Substitutions in a nanobody against a metal-dependent transcriptional regulator

The target is a metal-dependent transcriptional regulator from Actinomycetota: MEERMGAVKGSSPKTSKGTLGKDQFGEYLKHILRLEHVSSPVSTSALSESMKVAPSTVTDMLKRLAGKKLINYVPYHGITLTPEGEKLAVKAIRRHRIVERFLTDMLGFEWHEAHEEALLFENDISDEVERRLYSALNRPKVCPHGYPIPTKVEDVLVEEVTLYSLEPGEQAEVMSVKDDDPEMLRFMASLGIKPGVKVKVEVKDPFKGPMQTMVGKQKRTVGWHLANAVFVKKLR

The starting nanobody, numbered sequentially rather than by an antibody scheme: QLQLVESGGGLVQAGGSLRLSCTASGSSDNMGWFRQGPGKEREFVAVILKVAGFRYYVDSVKGRFTISRDNAKNTLYLQMNSLKSEDTAVYYCAAFKQGEEIYKYWGKGTRVTVSS

Structure prediction before any mutation:
């Protein structure tokens, strides 16, 4: 039956050629996968909070996902992905990140716009269009925010070492940044913080205070909130 | 080295139509249109990819603009209908081949002015 028109409001649908149809299965599976790596099994409340969707809507979708054998869901015992659910979650993340690169590299969107624009667009493309976009983009290895474009679940696992976790004197390379706050992304860009840039913590003020940080060759003052949104790989 | 030459710009009244052309010196896989309005940064308008004629448009022109190409003539077109004053800009053709830097080649632009 029919596609939904208009706003994205957690409504359902349907069928089609790709396993990622125009419904919201992929979005739920992506969130479940990420939460599962933090704490498994995933609670219904954690998922509701992560997706900013009412608990009743979450429960309705969980029943549908369980009916399609994409999750193991037992009320009061939490949620895990089945092997098929995991494959679809990875596929959904892959499409999202390919679409982000399309938006930035071919359409000129800024990296602070890419995440939300991709969410509006990605569910409307087929597997064949995705494959052709990936080829036309010269098969990029990462999304604009530094996350790998995955082919398997291991590719989704990113380092969780934050810039804030570094001690004075430590050096690192920026690997990825949180991509869901456009104002934060604009501010990161203004400081020169982006994937591939080297950073060194010089001074770290107490009480969640700011950090004096070399970003490339520039001295910057980096606040607590921003420092916890930047993920790094230590160089020492 | 691919060269791109735009034509078809001019002055047109709001609500009117104009067709831009971009002739390439050789074949290209992927081609697009960009524009730069007065005092603004250059922005994406539309792209057509080699693969099955996949087309994408910026939201502000959807339903009004149509991108197309004639491979035999190495020519890209932009049919612009229902023009608005906001469409006033220099329009640029851009292209790249599979495996090359995205939008490696650019034209010099053609000016479109939409009068109210």
């Amino acid at each position: 039956m029919e596609e939904r028109m208009g706003a994205v409001k957690g409504s359902s649908p349907k069928t089609s050629k790709g396993t990622l149809g125009k419904d919201q299965f992929g979005e739920y599976l992506k969130h479940i996968l990420r939460l599962e790596h933090v704490s498994s099994p995933v609670s219904t409340s954690a998922l509701s909070e992560s997706m900013k969707v009412a608990p009743s809507t979450v429960t309705d979708m969980l029943k549908r996902l369980a009916g399609k054998k994409l999750i193991n869901y037992v009320p009061y015992h939490g949620i895990t992905l089945t092997p098929e659910g995991e494959k679809l979650a990875v596929k959904a993340i892959r499409r999202h990140r390919i679409v982000e690169r399309f938006l930035t590299d071919m359409l000129g969107f800024e990296w602070h716009e890419a995440h939300e624009e991709a969410l509006l667009f990605e569910n409307d493309i087929s597997d064949e269009v995705e494959r052709r976009l990936y080829s036309a983009l010269n098969r990029p290895k990462v999304c604009p925010h530094g996350y790998p474009i995955p082919t398997k679940v291991e590719d989704v696992l990113v380092e969780e070492v934050t810039l804030y976790s570094l001690e004075p004197g430590e050096q690192a390379e920026v690997m990825s940044v949180k991509d869901d706050d456009p104002e934060m992304l604009r501010f990161m860009a203004s400081l020169g913080i982006k994937p591939g840039v080297k950073v060194k913590v010089e001074v770290k003020d107490p009480f969640k205070g700011p950090m004096q940080t070399m970003v490339g060759k520039q001295k910057r003052t980096v606040g607590w909130h921003l420092a916890n949104a930047v993920f790094v790989k230590k160089l020492r | 080295q691919l060269q791109l030459v735009e034509s078809g710009g001019g002055l047109v009244q709001a609500g009117g139509s104009l067709r831009l052309s971009c002739t390439a010196s050789g074949s290209s896989d992927n081609m697009g249109w960009f524009r730069q309005g007065p005092g603004k940064e250059r922005e994406f308008v539309a792209v057509i990819l080699k693969v099955a004629g996949f087309r994408y448009y910026v939201d502000s022109v959807k339903g009004r603009f149509t991108i197309s190409r004639d491979n035999a003539k190495n020519t890209l077109y932009l049919q612009m209908n229902s023009l608005k004053s906001e469409d006033t800009a220099v329009y640029y053709c851009a292209a790249f081949k599979q495996g090359e830097e995205i939008y490696k080649y650019w034209g010099k632009g053609t000016r479109v002015t939409v009068s109210s």

All structures and changes in binding here are predicted, and none is measured.

1. Is the E100S/I102V variant a weaker or stronger partner for the target? Weaker, the prediction says. In the starting design, binder E100 hydrogen-bonds through its backbone to target N138, and binder I102 rests against target D105, M106 and L137. The variant has no reliable pose. Shortening I102 may cost packing, but the two substitutions cannot be separated.

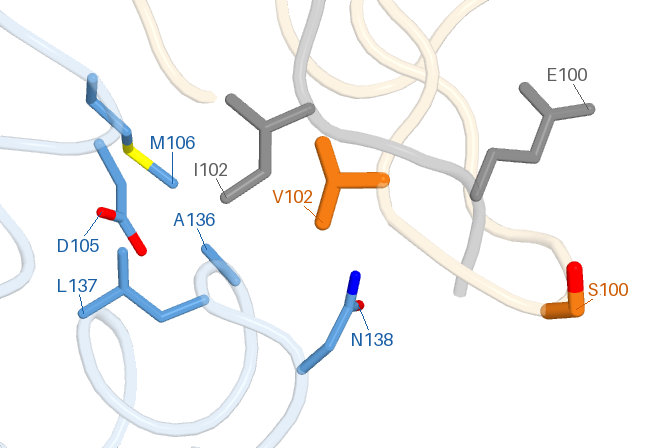
E100S/I102V on the earlier pose near target D105, M106, L137 and N138, with old side chains gray, new ones orange and target residues blue. Here and below, any dashes link polar atoms that lie close in one sampled model; the text goes by what most predictions agree on, which may be fewer bonds.

2. Would the binder bind better or worse after Q98T? Better, as modelled, and this design becomes the current lead. Glutamine hydrogen-bonds to the backbone and side chain of target S135, whereas threonine simply packs against it, and binder I102 loses target D105. The contacts do not readily explain the gain, though a shorter side chain may be easier to hold still.

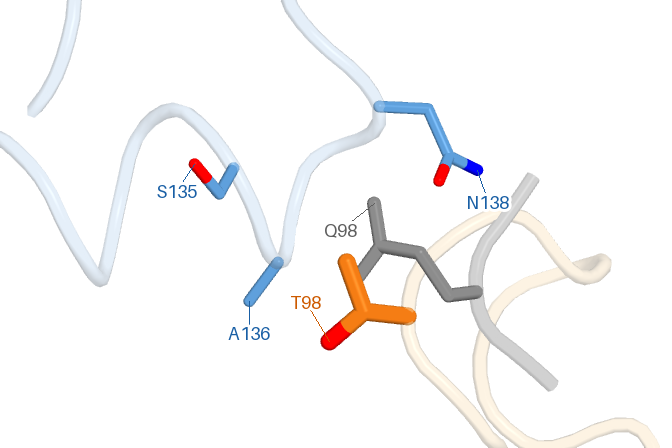
Q98T beside target S135, A136 and N138.

3. What verdict describes the predicted binding consequence of F96W? Decline. Phenylalanine lies against target M106 and A136; tryptophan keeps M106 and hydrogen-bonds to the A136 backbone. Binder L49 gains A136, but binder V47 and T98 lose target F102 and S135, respectively. The larger ring may unsettle its neighbours.

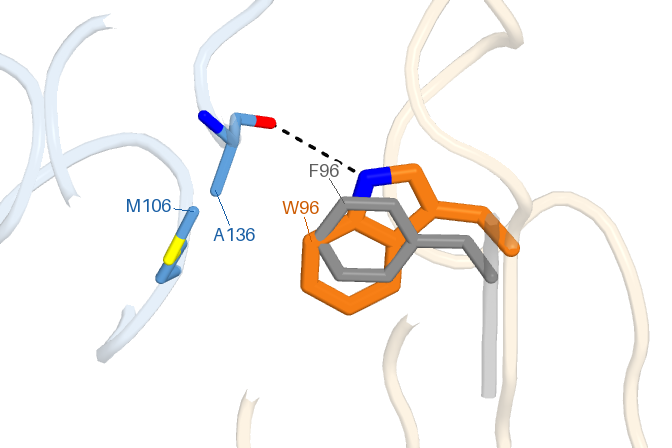
F96W beside target M106 and A136.

4. Verdict on F54L/I102Q? Severely detrimental, by prediction. In the current lead, binder F54 meets target F102, F121 and V129, while binder I102 meets target M106 and L137. The variant cannot be placed with confidence. Removing a ring and introducing a polar amide could each weaken hydrophobic packing.

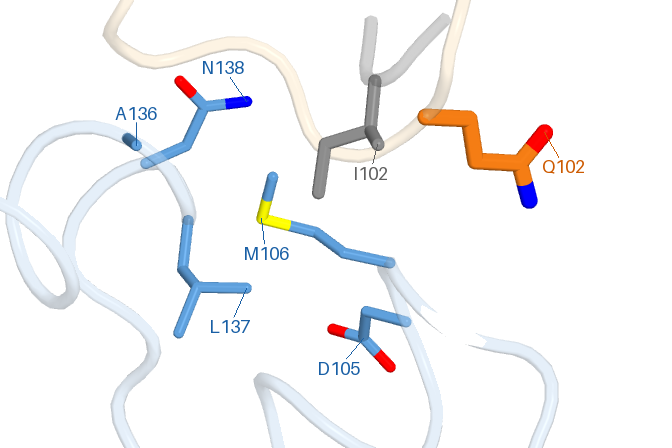
I102Q on the earlier pose near target D105, M106 and L137.

5. Hypothetically, would Y103Q make this nanobody worse at binding or better? Worse, the model suggests. Tyrosine lies against target M106 and hydrogen-bonds to its backbone, while glutamine holds no lasting contact. The pose moves, and new contacts with target L107 and E117 apparently fail to make up for the losses.

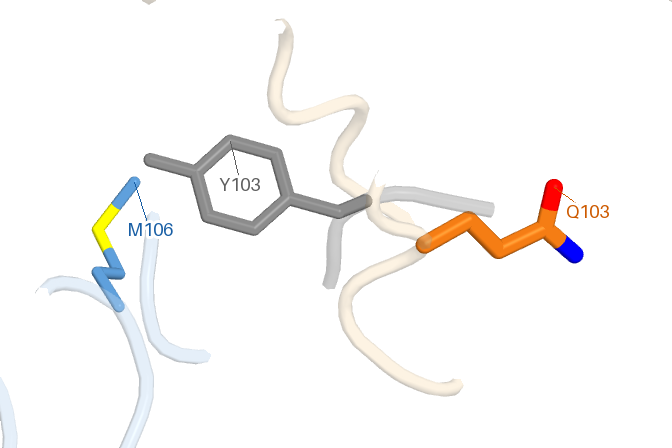
Y103Q beside target M106.

6. Does G99A make a weaker or stronger partner? Much weaker, in the prediction. Binder G99 makes a backbone hydrogen bond to target N138, and with alanine no dependable pose emerges. Perhaps this loop needs a backbone shape that comes easily to glycine and poorly to alanine.

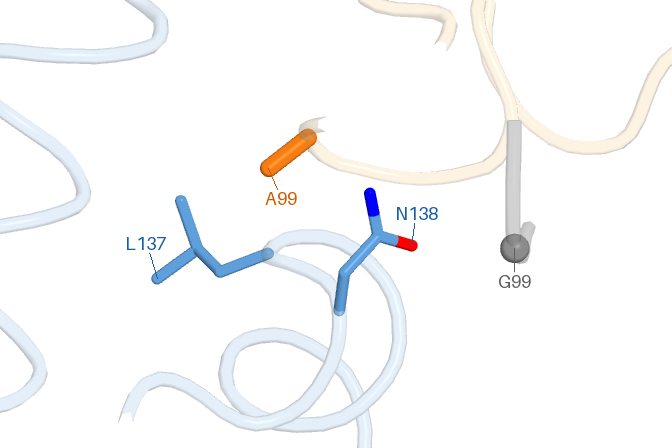
G99A on the earlier pose near target L137 and N138.

7. Would binding be better or worse after G99Y? Far worse, as computed. Again the pose is uncertain, so the bond to target N138 cannot be followed. Since a methyl group and a large ring both fare badly, backbone geometry seems a likelier cause than bulk alone.

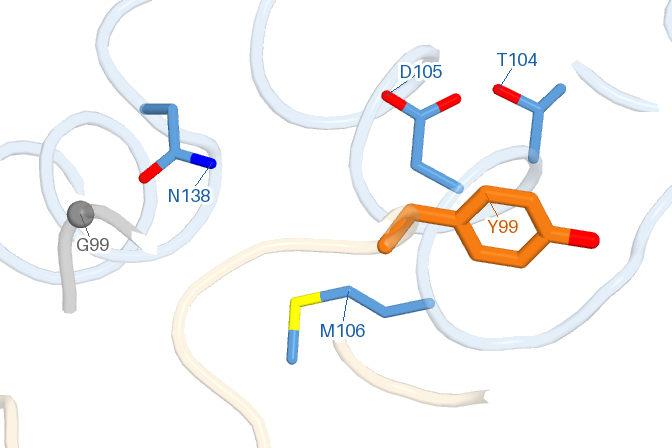
G99Y on the earlier pose near target T104, D105, M106 and N138.

8. What is A52G/R55T predicted to bring to binding? Improvement, so both substitutions join Q98T in the current lead. Binder A52 has no stable contact, while G52 grazes target V8 and R132; position 55 has none with either residue. The binder repositions, and its V51 gains a backbone hydrogen bond to target R132. That bond may help, but neither substitution can claim it alone.

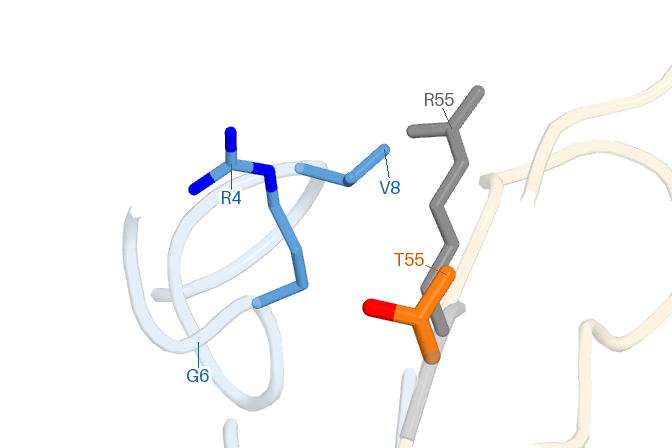
R55T near target R4, G6 and V8.

9. What is the verdict on G52A/K104R? Detrimental, as modelled. Restoring alanine removes the light touch on target V8 and R132, and the pose changes. Neither lysine nor arginine at binder position 104 steadily engages the target. This hints that G52 is useful, although K104R clouds the comparison.

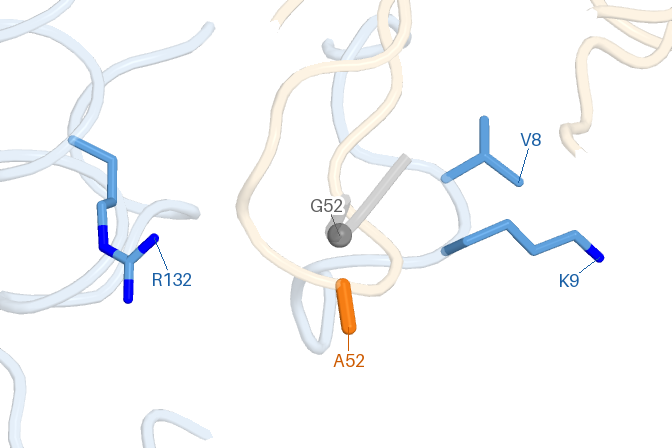
G52A near target V8, K9 and R132.

10. Suppose the binder carries F54H: is it worse at binding or better? Far worse, by prediction. Phenylalanine nestles among target M5, F102, V129 and L133, and histidine retains only V129. In the altered pose, binder V47 also loses target F102, and binder Y56 trades target L107 for L133. A smaller, polar ring probably suits this hydrophobic patch poorly.

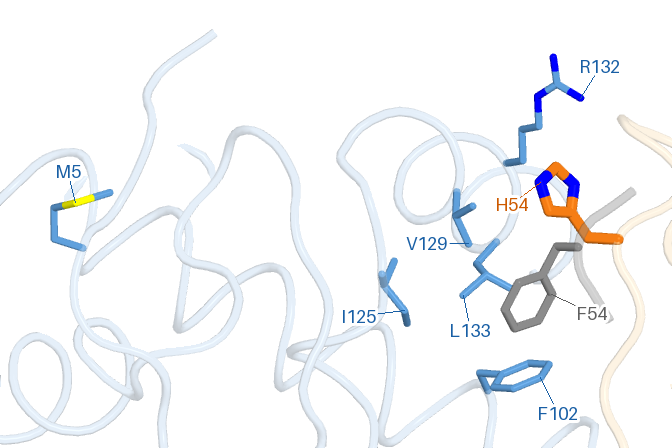
F54H among target M5, F102, V129 and L133.

11. Is N30K/T98L a weaker or stronger partner? Much weaker, the model says. Binder N30 only brushes target A136, and binder T98 sits against target S135; the variant finds no trustworthy pose. Either longer side chain might crowd this helix, but there are no new contacts to tell us.

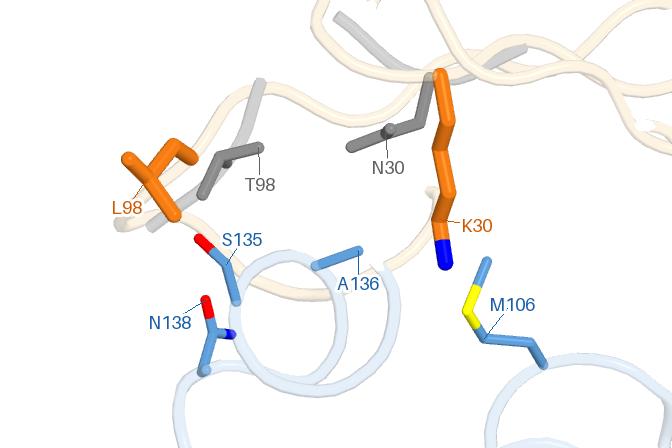
N30K/T98L on the earlier pose near target M106, S135, A136 and N138.

12. Would the nanobody bind better or worse after Y56K? Far worse, in the computation. Tyrosine spans target M5, F102, L107 and F121, while the lysine variant has no reliable placement. A flexible, charged chain is presumably a poor replacement for a broad ring on so nonpolar a surface.

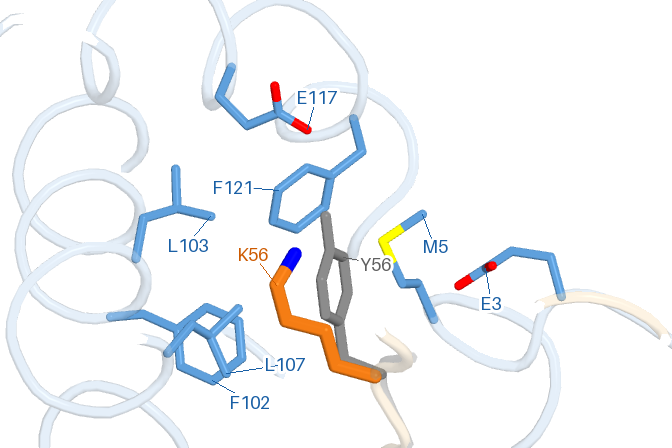
Y56K on the earlier pose near target M5, F102, L107 and F121.

13. Which word sums up the predicted effect of F54L/T98I on binding? Decline, and a steep one. Leucine keeps target V129 but gives up M5, F102 and L133. Isoleucine merely skims target S135 and N138, where threonine packs against S135. The pose moves, and binder V51 loses its bond to target R132. The result with F54H makes the lost ring a suspect, though T98I may contribute.

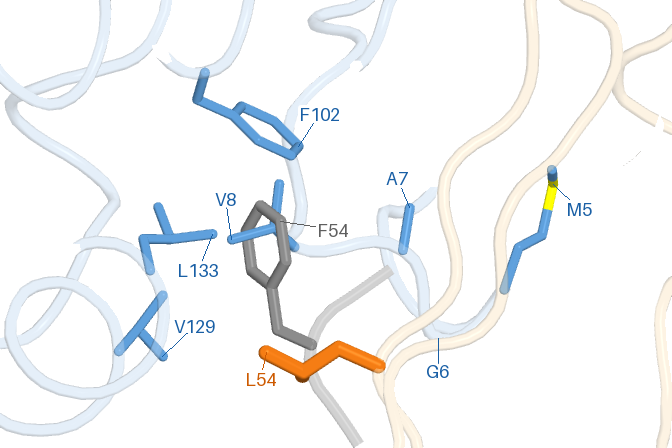
F54L near target M5, F102, V129 and L133.

14. And the verdict on Y56V? Detrimental, by prediction. Valine holds target F102 but lacks tyrosine's contacts with M5, L107 and F121, while a shift brings binder L49 onto target A136. The setback is milder than with lysine, suggesting that hydrophobic character helps here and that reach matters too.

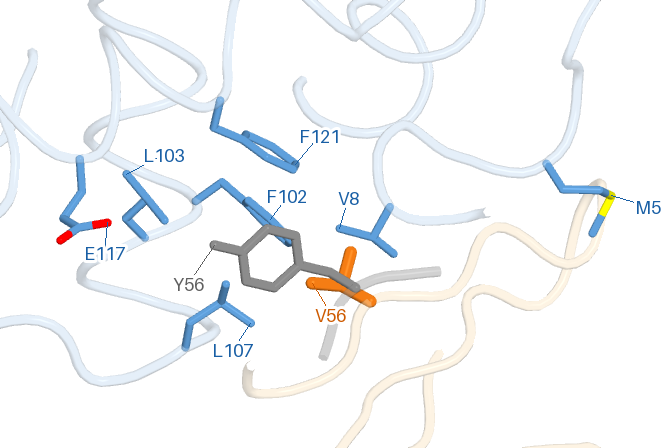
Y56V near target M5, F102, L107 and F121.

15. Would N30V make this binder worse or better at holding the target? Better, as modelled, and it is carried into the current lead. Asparagine's faint contact with target A136 gives way to valine packing against target M106. As the binder resettles, its F34 and V47 gain target L107, and its F44 gains target F109. This hydrophobic packing plausibly outweighs what goes: the bond from binder V51 to target R132, and the contacts of binder F54 and Y56 with target L133 and F102, respectively.

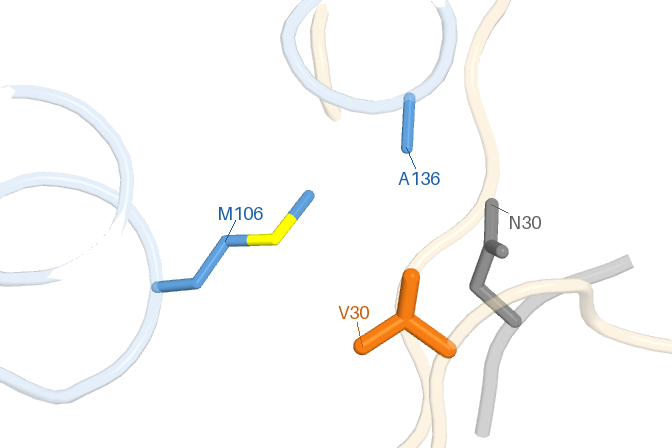
N30V beside target M106 and A136.

16. Is the G99N variant a weaker or stronger partner? Apparently neither: predicted binding is similar, and the current lead stays. By now binder G99 only grazes target N138, and asparagine makes no steady contact in a shifted pose. Asparagine adopts glycine-like backbone shapes more readily than alanine or tyrosine, which may explain the tolerance, but the lead has also changed since those designs.

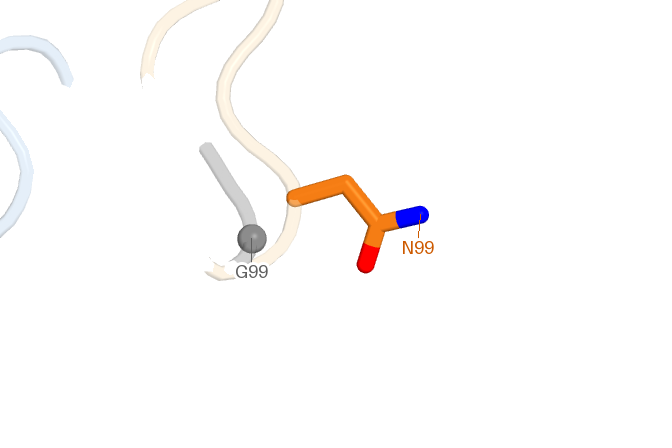
G99N, with no target residue close enough to be drawn.

The best design overall carries N30V/A52G/R55T/Q98T. It has a confidently modelled interface and is predicted to bind far better than the start.

Its sequence: QLQLVESGGGLVQAGGSLRLSCTASGSSDVMGWFRQGPGKEREFVAVILKVGGFTYYVDSVKGRFTISRDNAKNTLYLQMNSLKSEDTAVYYCAAFKTGEEIYKYWGKGTRVTVSS

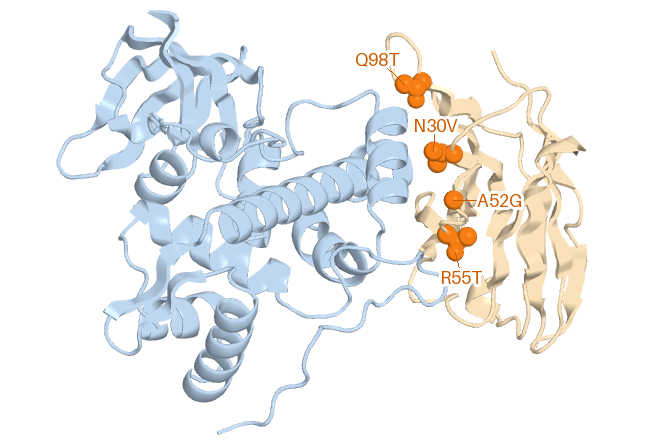
The final complex, with the target pale blue, the binder pale orange and side chains that differ from the start as orange spheres.

What, then, does this target want from a binder? The predictions favor broad hydrophobic coverage of its helices. Aromatic rings at binder F54 and Y56 together cover target F102, L107, F121 and V129, with Y56 also hydrogen-bonding to target E117. Binder V30 and F96 cover target M106, and binder F34, F44 and V47 gather around target L107. A compact nonpolar residue suits position 30, and phenylalanine is preferred to tryptophan at 96. Tyrosine is preferred to glutamine at 103, although it is not among the final contacts.

Near target A136 to N138, the predictions favor threonine at binder position 98, alongside a backbone hydrogen bond from binder E100 and packing from binder I102. They also favor the binder's G52 and T55 as a pair, and glycine at 99, with asparagine tolerated in the final background. They disfavor alanine or tyrosine at 99 and smaller or charged replacements for the rings at 54 and 56.